Target: luciferase-like domain-containing protein from *Mycolicibacterium smegmatis*: MLDTARDRFAGAMPGMVTPEYTAIARERLGPDRLLVVGLYVVLDTDADAARETARVPLRFLMGMRSYVNSALRQGFSETDIETLSDDLVDRLVAWGSADDIAKQARQHREAGADHVYLSVLHNDTQPSGVAAARLLAPVLFG

Binder, starting design: MSELVKKVEELVKDAEKMSREQKRKNLREIVRLLNEAGITIVGPDEDDGEPILVSIPKELFSDEEIFRLKNQIGMMAAILLPKRNLIIVEV

The two are predicted to dock like this:
């Protein structure tokens, strides 16, 4: 995915990456190319509920070879990927309070991302839509 | 629906080389296309530092289309509205 971006685009947007992998992407791109990271987020401090919400899109993405290969390169085991382990979820998806989410977004920026956008996931009770934006906006600007 | 993703991709392609006026024209066209497809974008007119909220109706798109739309909308915001934080929700 990163090699294709270097060959075809002025920048890159790796999906489902840890902050450590963002740093690798920055190094491979060099200092000047645009690096955009999309960060899946869940506004819920109940770990079990947040992880269950996060697993829905992860199950879809881990059905694709490119994402499985990316997770292997990032150091996750095949078992982590097959089970969508808590460790895998916690490192690929930012869940918790708005402050917890902002911290992980900041980690990606410090690792070399020029921009981090938030993709909000939710179940029936977790904040979504405008409610989620109202919670996240203050911490992203501050 | 892959046509929407392709169109947005084309409108952001090589944007680093576009004039400010061309970027604004392309932004307006992207917003128009997304709105026609049922995707709601709030606050996209200026790079004023306020958040951008995008709502994608899940029932209108496949999981793959949603993933690709998020990627292209992310690139759009990064290139055309770099001061604004992008928040994408599914509805």
């Amino acid at each position: 995915m990163l090699d294709t971006a270097r060959d075809r685009f002025a920048g890159a947007m790796p999906g489902m990456v840890t902050p450590e992998y963002t740093a690798i992407a920055r190094e491979r791109l060099g200092p000047d190319r645009l690096l955009v990271v999309g960060l899946y987020v869940v506004l819920d401090t109940d770990a079990d509920a947040a992880r269950e919400t996060a697993r829905v899109p992860l199950r879809f993405l881990m059905g694709m070879r490119s994402y499985v290969n990316s997770a292997l390169r990032q150091g996750f085991s095949e078992t982590d990927i097959e089970t969508l382990s808590d460790d895998l979820v916690d490192r690929l998806v930012a869940w918790g309070s708005a402050d917890d989410i902002a911290k992980q977004a900041r980690q990606h920026r410090e690792a070399g991302a020029d921009h981090v956008y938030l993709s909000v996931l939710h179940n029936d009770t977790q904040p979504s839509g405008v409610a989620a934006a109202r919670l996240l906006a203050p911490v992203l600007f501050g | 629906m892959s046509e929407l993703v392709k169109k947005v991709e084309e409108l952001v392609k090589d944007a680093e080389k576009m004039s400010r006026e061309q970027k604004r024209k392309n932004l307006r066209e992207i917003v128009r296309l997304l709105n026609e497809a049922g995707i709601t974008i709030v606050g996209p007119d200026e790079d004023d530092g306020e958040p951008i909220l995008v709502s994608i109706p899940k029932e209108l798109f496949s999981d793959e289309e949603i993933f690709r739309l998020k990627n292209q909308i992310g690139m759009m915001a990064a290139i055309l509205l770099p001061k604004r934080n992008l928040i994408i929700v599914e509805v």

Every structure and every effect on binding described here was computed by a structure prediction model, which scored the modelled interfaces; nothing was measured.

## Variant 1: p.Glu64Asp + p.Leu86Ala + p.Ile87Val

Three changes were made to the starting design. On binder helix 3, Glu64 lay against the target's Phe60. On the last strand, Leu86 covered the target's Tyr117 and paired backbone to backbone with Leu118, while Ile87 sat against Ala133 and Leu140.

Of the two, the better predicted binder was the starting design, by a large margin, and it remained the working design. The model could not place the variant reliably, so there were no new contacts to read. Trimming Ile87 beside nonpolar target residues may have contributed, but the three changes were not separated.

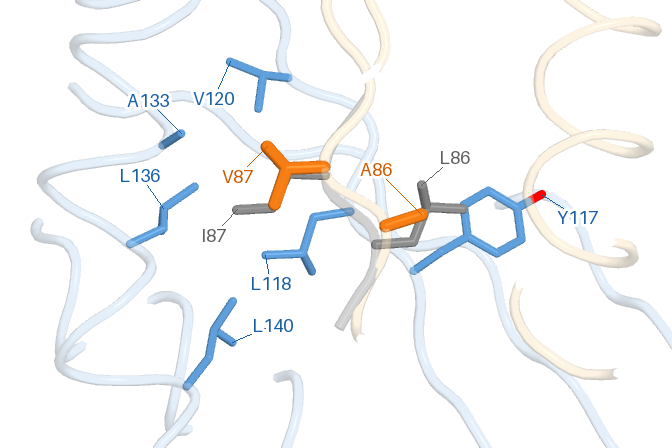
Close-up of p.Leu86Ala and p.Ile87Val, with the old side chains gray, the new ones orange and the target's Tyr117, Leu118, Val120, Ala133, Leu136 and Leu140 blue. These views use one predicted model apiece and draw its polar contacts as dashes; only those that persist from model to model count as bonds in the text.

## Variant 2: p.Asn85Gln + p.Val89Ser

Asn85, in the loop before the last strand, came only marginally near the target's Leu140 and Phe141. Val89, on the strand itself, rested against Val120 and Gly129.

The p.Asn85Gln + p.Val89Ser variant was predicted to leave the binder better able to bind the target, and it became the working design. Gln85 now hydrogen-bonded to the backbone of Val116 and lay against Leu140 and Phe141. Ser89 gave up its nonpolar contacts for a hydrogen bond to the backbone of Gly129. The longer, polar Gln85 probably helped by reaching a partner that Asn85 had not, though the share of each change is unknown.

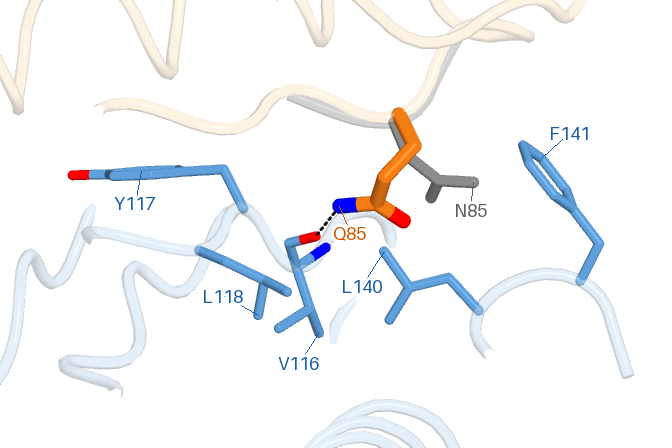
Close-up of p.Asn85Gln with the target's Val116, Tyr117, Leu118, Leu140 and Phe141.

## Variant 3: p.Leu53Trp + p.Asn71Asp + p.Ile88Val

Leu53, on binder strand 2, nestled among the target's Gly129, Val130 and Ala133. Asn71, on helix 3, touched Pro14. Ile88, on the last strand, covered Tyr117 and shared backbone hydrogen bonds with Leu118 and Val120.

Following these changes, the binder was predicted to bind the target more weakly, and the working design stayed as it was. Trp53 kept only Ala133, Asp71 moved to Met13, and Val88 kept its backbone bonds but lost Tyr117. Nearby, Glu16 came away from Leu34 and Pro51 from Ala137. Tryptophan was perhaps too bulky for the small residues around position 53.

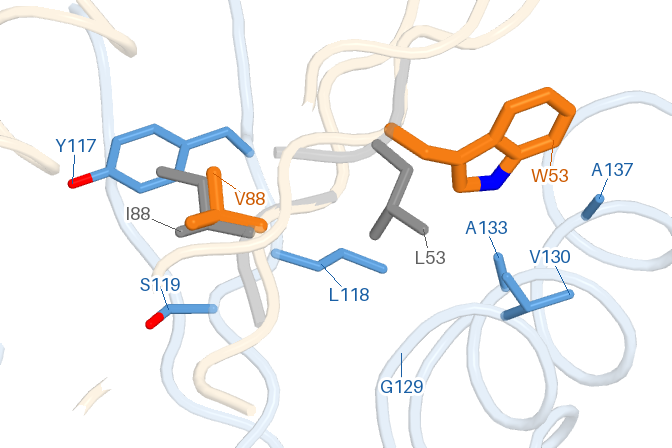
Close-up of p.Leu53Trp and p.Ile88Val with the target's Tyr117, Leu118, Ser119, Gly129, Val130, Ala133 and Ala137.

## Variant 4: p.Glu16Leu + p.Asn71Met + p.Leu86Ala

Glu16, in a loop, lay against the target's Leu34. Asn71 touched Pro14, and Leu86 covered Tyr117 while its backbone paired with Leu118.

The predicted outcome was a gain in binding to the target, and the variant became the working design. Leu16 now met Phe9, and Met71 reached both Ala12 and Pro14. Ala86 lost Tyr117 but kept its backbone pairing. The likely benefit was nonpolar side chains replacing a charged and a polar one beside nonpolar target residues. Leu86Ala had also been part of the first variant, so its effect seems to depend on its company.

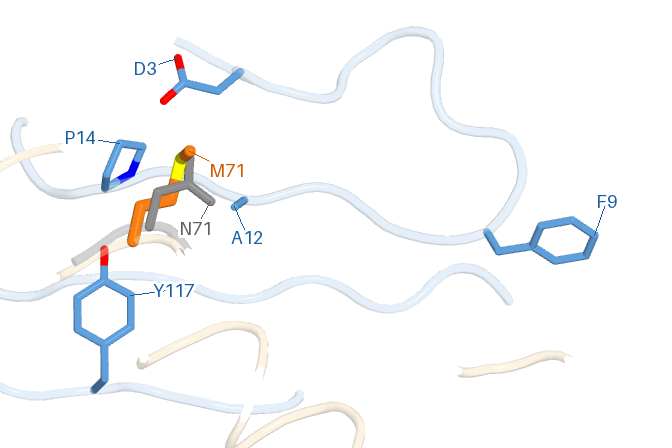
Close-up of p.Asn71Met with the target's Asp3, Phe9, Ala12, Pro14 and Tyr117.

## Variant 5: p.Gln85Val + p.Ser89Asp

By now Gln85 hydrogen-bonded to the target's Arg109 and to the backbone of Val116, and also lay against Phe141. Ser89 held its hydrogen bond to the backbone of Gly129.

Of the two, neither was predicted to be the better binder, and the working design was kept. Val85 retained only Phe141, whereas Asp89 made the same bond to Gly129 as serine had. The contacts do not show what made up for the two hydrogen bonds lost at position 85.

## Variant 6: p.Leu53Met + p.Phe67Tyr + p.Ala78Val + p.Ile88Asp

Leu53 touched the target's Ala133. Phe67, on helix 3, lay among Pro14, Leu61 and the target's own Tyr67. Ala78, near the end of that helix, fitted against Val36 and His115, and Ile88 held Tyr117 along with its backbone bonds.

The variant was predicted to leave the binder far less able to bind the target, and it was not carried forward. The modelled binder shifted to a different pose. Met53, Tyr67 and Val78 all found target neighbors there, but Asp88 had no lasting contact. Putting a charge where a nonpolar side chain had faced Tyr117 is a plausible cause, though the other changes cannot be cleared.

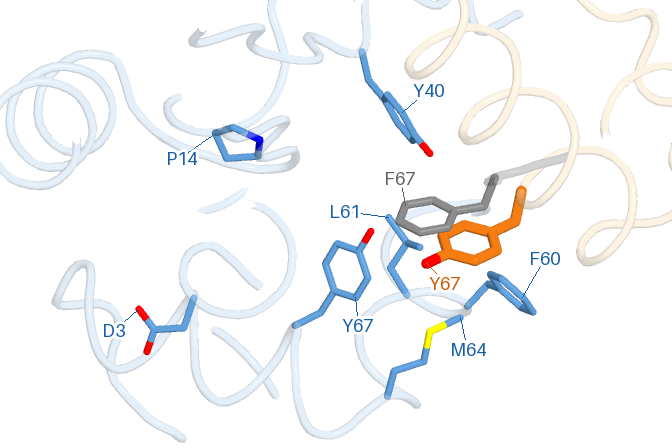
Close-up of p.Phe67Tyr with the target's Asp3, Pro14, Tyr40, Phe60, Leu61, Met64 and Tyr67.

## Variant 7: p.Lys17Glu + p.Pro51Tyr + p.Lys70Phe + p.Pro82Leu

Lys17 lay against the target's Phe9, and Pro51 against Ala137 and Phe141. Lys70, on helix 3, hydrogen-bonded to Ser119 and rested on it. Pro82 came only loosely near His115.

Following these changes, the binder was predicted to bind the target much more weakly, so the working design stood. The pose changed again. Tyr51 gathered many neighbors, including Arg109, Leu118 and Phe141, and Leu82 met Leu34, but Glu17 touched nothing. Phe70 lay against Tyr40 and Ser119, with a backbone hydrogen bond to Tyr117. Phenylalanine cannot replace lysine's side-chain hydrogen bond, which may have mattered more than the added contacts.

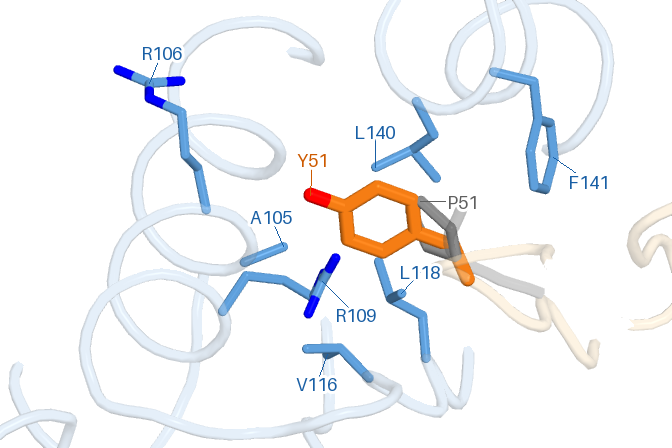
Close-up of p.Pro51Tyr, the old binder laid onto the new pose, with the target's Ala105, Arg106, Arg109, Val116, Leu118, Leu140 and Phe141.

## Variant 8: p.Glu64Val + p.Met71Leu + p.Gly74Asp + p.Ile87Trp

Glu64 sat at the edge of contact with the target's Phe60, as Gly74 did with Val36 and Tyr117. Met71 covered Ala12 and Pro14, and Ile87 lay against Leu136 and Leu140.

The predicted outcome was a large loss of binding to the target, and the working design was unchanged. The variant had no dependable modelled placement, so its contacts are unknown. Trp87 is much larger than the isoleucine it replaced and may not have fitted, but any of the four could have been responsible.

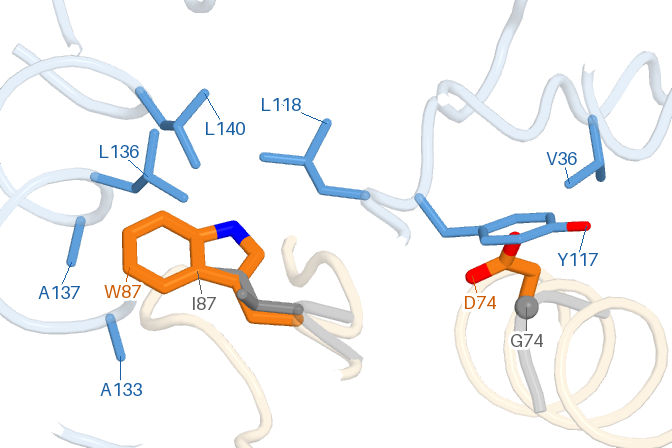
Close-up of p.Gly74Asp and p.Ile87Trp, the variant laid onto the earlier design's pose, with the target's Val36, Tyr117, Leu118, Ala133, Leu136, Ala137 and Leu140.

## Variant 9: p.Glu64Asp + p.Ala86Lys

Glu64 was still only marginally near the target's Phe60. Ala86 contributed its backbone pairing with Leu118 and no side-chain contact.

Of the two, the working design was predicted to be by far the better binder, and it was kept. Again the model gave no trustworthy pose. Lysine brought length and charge to a strand position that had held a small nonpolar residue, which is a reasonable suspect. Glu64Asp was also present in the first variant, however, and was not tested alone.

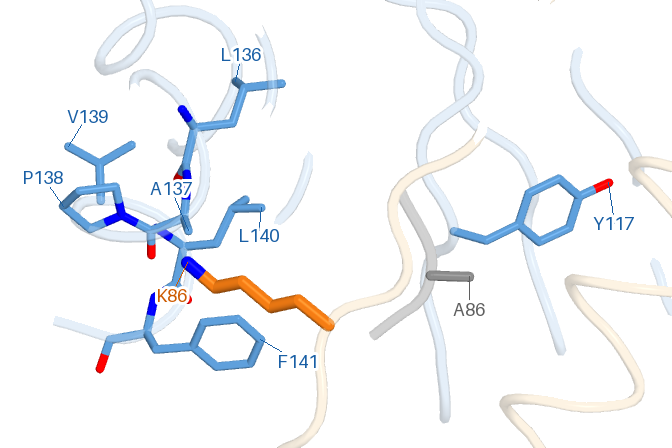
Close-up of p.Ala86Lys, the variant laid onto the earlier design's pose, with the target's Tyr117, Leu136, Ala137, Pro138, Val139, Leu140 and Phe141.

## Variant 10: p.Phe67Met + p.Lys70Thr + p.Ala78Arg + p.Ala86Tyr

Phe67 lay among the target's Pro14, Leu61 and Tyr67, and Lys70 hydrogen-bonded to Ser119. Ala78 fitted against Val36 and His115, and Ala86 kept its backbone pairing with Leu118.

The variant was predicted to leave the binder far less able to bind the target, and it was dropped. No reliable placement emerged. Arg78 may have been the hardest to accommodate, being long and charged where a small alanine had met Val36, but the contacts cannot confirm it.

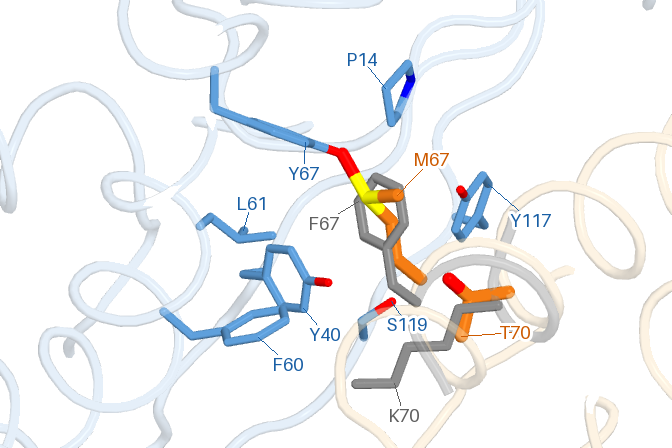
Close-up of p.Phe67Met and p.Lys70Thr with the target's Pro14, Tyr40, Phe60, Leu61, Tyr67, Tyr117 and Ser119.

## Variant 11: p.Pro51Val + p.Ala78Tyr

Pro51 touched the target's Ala137 and Phe141, and Ala78 touched Val36 and His115.

Following the two changes, the binder was predicted to bind the target much more weakly, and the working design remained. Val51 kept Phe141 but lost Ala137. Tyr78 gained Leu34 and Asp114 and kept His115, but lost Val36. Leu16, Glu50 and Leu53 each picked up a contact as well, so a longer contact list did not mean a better prediction. Tyrosine's bulk at a position that had held alanine is the likelier problem.

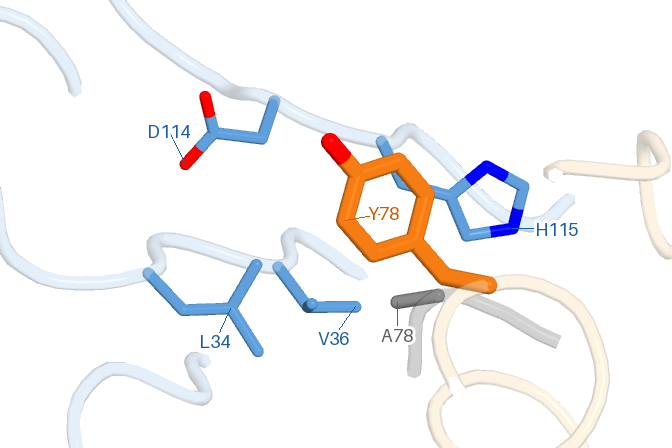
Close-up of p.Ala78Tyr with the target's Leu34, Val36, Asp114 and His115.

## Variant 12: p.Glu64Arg + p.Gly74Ala + p.Ala78Lys

Glu64 was marginal to the target's Phe60, and Gly74 to Val36 and Tyr117. Ala78 again lay against Val36 and His115.

The predicted outcome was a large loss of binding to the target, and nothing was carried forward. The variant's pose was too uncertain to interpret. Lys78, like Arg78 before it, put a long charged chain beside Val36, which may explain part of the loss.

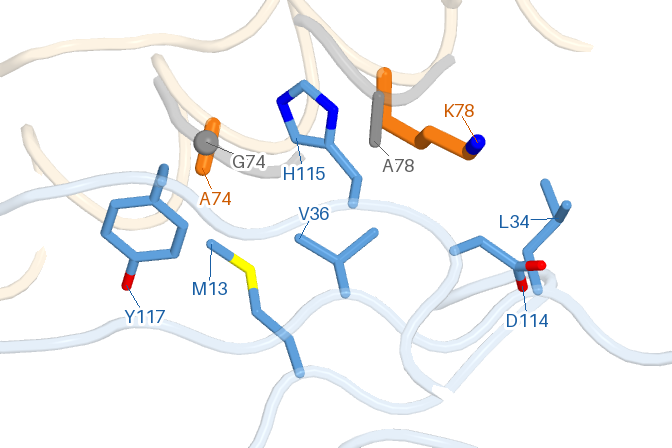
Close-up of p.Gly74Ala and p.Ala78Lys with the target's Met13, Leu34, Val36, Asp114, His115 and Tyr117.

## Variant 13: p.Ala78Lys + p.Gln85Asn + p.Ala86Ser + p.Ser89Thr

Ala78 had its usual neighbors, Val36 and His115. Gln85 hydrogen-bonded to the target's Arg109 and the backbone of Val116 and touched Phe141. Ala86 paired with Leu118 through its backbone, and Ser89 hydrogen-bonded to the backbone of Gly129.

Of the two, the working design was predicted to be much the better binder, and it stayed in place. Once more there was no firm pose. Lys78 was shared with the previous variant and its charge is the natural suspect, but three changes on or beside the last strand came with it.

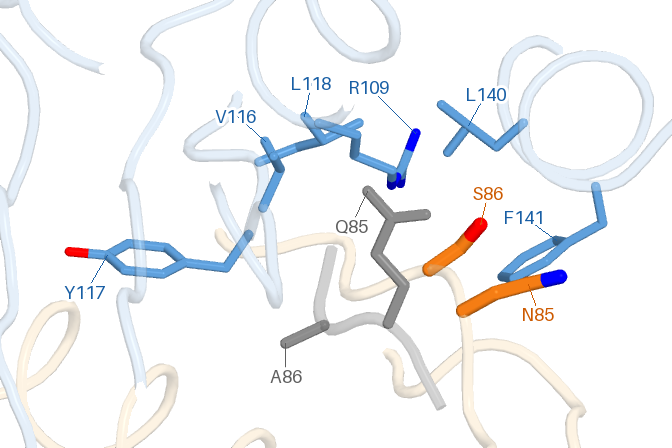
Close-up of p.Gln85Asn and p.Ala86Ser, the variant laid onto the earlier design's pose, with the target's Arg109, Val116, Tyr117, Leu118, Leu140 and Phe141.

## Variant 14: p.Asp14Asn + p.Leu53Val + p.Gln85Asn + p.Ala86Leu

Asp14 had no lasting contact with the target. Leu53 touched Ala133, Gln85 held its two hydrogen bonds and Phe141, and Ala86 had its backbone pairing.

The variant was predicted to leave the binder just as able to bind the target, so the working design was retained. Asn14 still touched nothing, and Val53 kept Ala133. Asn85 kept Phe141 but lost both hydrogen bonds. Leu86 covered Tyr117 again with its pairing intact, and that nonpolar contact may have offset the loss at position 85.

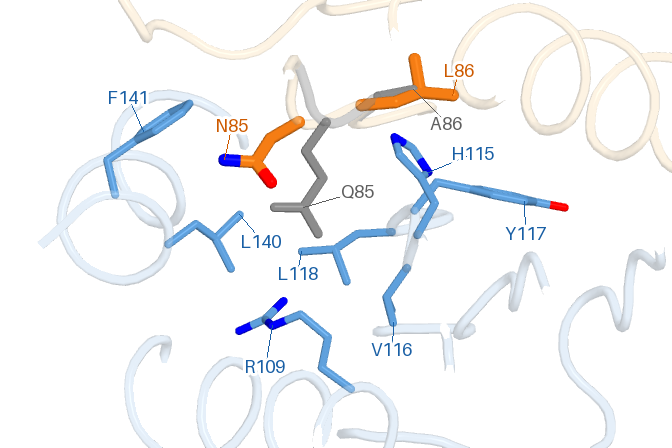
Close-up of p.Gln85Asn and p.Ala86Leu with the target's Arg109, His115, Val116, Tyr117, Leu118, Leu140 and Phe141.

## Variant 15: p.Met71Asp + p.Ala86Arg + p.Ile88Leu

Met71 covered the target's Ala12 and Pro14. Ala86 paired with Leu118, and Ile88 touched Tyr117 and made backbone bonds to Leu118 and Val120.

Following these changes, the binder was predicted to bind the target much more weakly, and the working design held. The pose was different: Asp71 formed a salt bridge with the target's Arg6, but Arg86 and Leu88 had no lasting contact. Charges replacing nonpolar residues at 71 and 86 may have disfavored the original pose, and one salt bridge did not compensate.

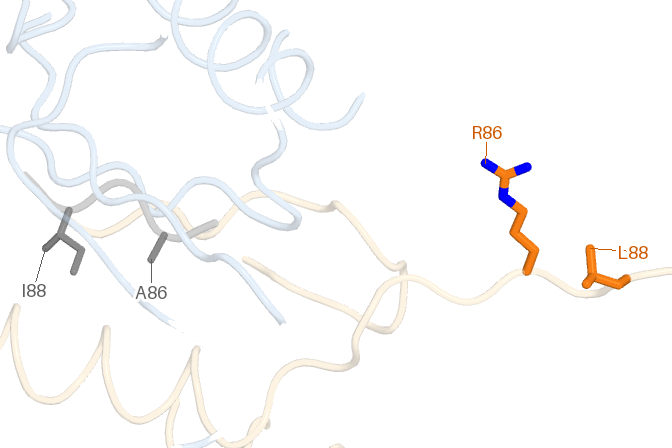
Close-up of p.Ala86Arg and p.Ile88Leu, the old binder laid onto the new pose, with no target residue close enough to be drawn.

## Variant 16: p.Leu53Ile + p.Arg84Lys

Leu53 touched the target's Ala133. Arg84, in the loop before the last strand, was only loosely near His115.

The predicted outcome was a gain in binding to the target, and the variant became the working design. Ile53 met Val130 as well as Ala133, Lys84 had no lasting contact, and Leu16 now touched Leu34. Isoleucine is nonpolar and of moderate size, which probably suited this small nonpolar patch.

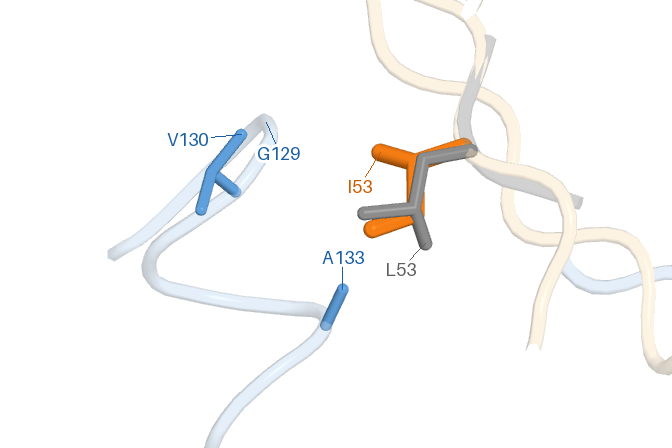
Close-up of p.Leu53Ile with the target's Gly129, Val130 and Ala133.

## Variant 17: p.Asp63Asn + p.Ala78Ser + p.Lys83Arg + p.Ser89Gln

Asp63, on helix 3, lay against the target's Phe60, and Ala78 against Val36 and His115. Lys83 touched nothing. Ser89 rested on Ser128 and hydrogen-bonded to the backbone of Gly129.

Of the two, the working design was predicted to be the better binder, and it was kept. Asn63 and Ser78 retained their neighbors, and Ser78 added a backbone hydrogen bond to His115. Arg83 came marginally near Phe141, and Gln89 kept its bond to Gly129. The changed positions therefore do not explain the result; the clearest clue is nonpolar contact lost elsewhere, between Ile53 and Val130 and between Ile87 and Leu136.

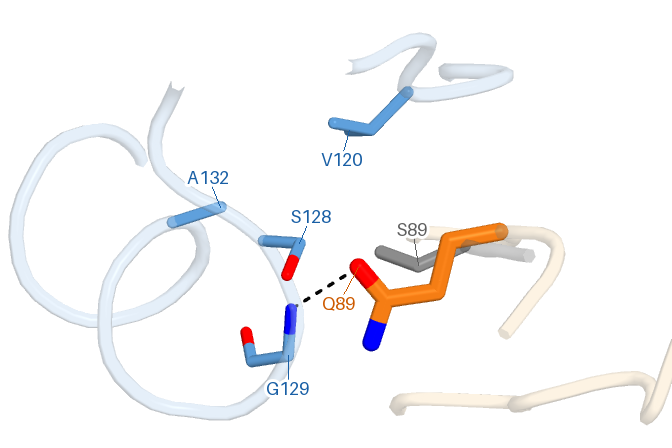
Close-up of p.Ser89Gln with the target's Val120, Ser128, Gly129 and Ala132.

## Variant 18: p.Met1Pro + p.Phe67Leu

Met1 had no lasting contact. Phe67 lay among the target's Pro14, Phe60, Leu61 and Tyr67.

The variant was predicted to leave the binder just as able to bind the target, and the working design was not replaced. Pro1 touched nothing. Leu67 kept Leu61 and Tyr67 and added Met64, but lost Pro14 and Phe60. Leucine is still nonpolar, which probably let it stand in for phenylalanine.

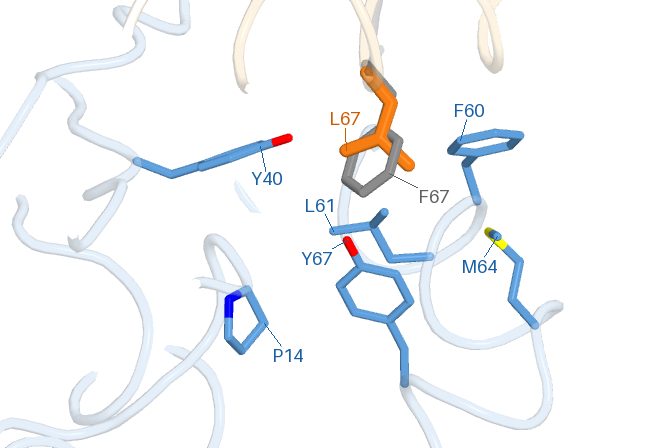
Close-up of p.Phe67Leu with the target's Pro14, Tyr40, Phe60, Leu61, Met64 and Tyr67.

## Variant 19: p.Lys6Arg + p.Val12Leu + p.Glu64Met + p.Phe67Leu

Lys6 and Val12, both on helix 1, had no lasting contact with the target. Glu64 was marginal to Phe60, and Phe67 lay among Pro14, Phe60, Leu61 and Tyr67.

Following these changes, the binder was predicted to bind the target more strongly, and the variant became the working design. Arg6 and Leu12 still touched nothing. The binder's Met64 lay against the target's Phe60 and its Met64, while Leu67 held Phe60, Leu61 and Tyr67. Met71 and Met75 both reached Met13. Replacing the charged Glu64 with a nonpolar side chain beside Phe60 is the likeliest source of the gain, though it was not isolated.

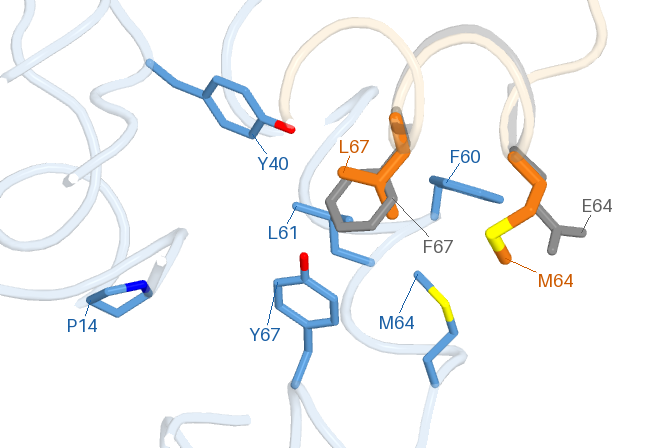
Close-up of p.Glu64Met and p.Phe67Leu with the target's Pro14, Tyr40, Phe60, Leu61, Met64 and Tyr67.

## The final design and what this target wants

The last variant was the best design overall, and its predicted binding was far better than the starting design's.

Final design: MSELVRKVEELLKDALKMSREQKRKNLREIVRLLNEAGITIVGPDEDDGEPIIVSIPKELFSDMEILRLKMQIGMMAAILLPKKQAIISEV

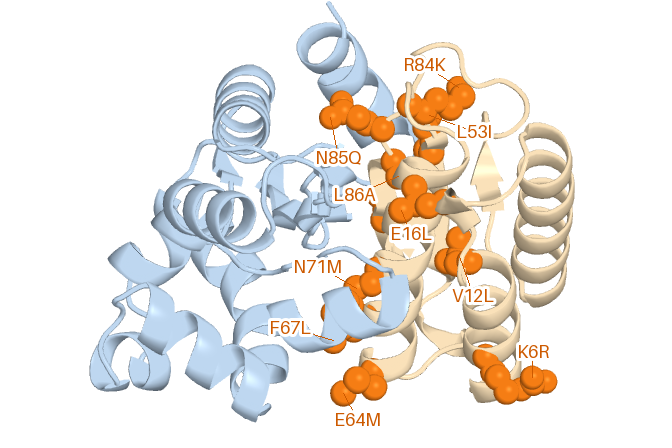
The whole final complex, target pale blue and binder pale orange, with the side chains that differ from the start as orange spheres.

The predictions favor a binder that joins a strand to the target and lays a largely nonpolar helix beside it. On the strand, backbone pairing of positions 86 and 88 with the target's Leu118 and Val120 runs through the final model. Position 88 wants isoleucine: valine, leucine and aspartate all appeared in weaker variants. Isoleucine also looks best at 87, where valine and tryptophan came with large losses. Position 86 accepted alanine or leucine, while variants with lysine, arginine, tyrosine or serine there fared much worse.

On the helix, positions 64, 67, 71 and 75 face a nonpolar area around Phe60, Leu61, Tyr67 and Met13. Methionine at 64 and 71 and leucine at 67 are favored, and aspartate at 64 or 71 is best avoided. Position 78 should stay alanine, since every replacement, whether larger, charged or polar, came in a losing variant. Lys70, with its hydrogen bond to Ser119, is also worth keeping.

At 53, a mid-sized aliphatic residue suits Val130 and Ala133; isoleucine is favored, and tryptophan is not. Proline should stay at 51. Glutamine at 85 and serine at 89 offer useful hydrogen bonds, but 85 is forgiving, since valine and asparagine there each appeared in a variant predicted to do as well.

Most of these changes were tested in combination, so the advice on any single position is a strong hint at best. Two cautions stand out: avoid charge or bulk where a small nonpolar residue already fits, and do not take a longer list of contacts as a sign of stronger predicted binding.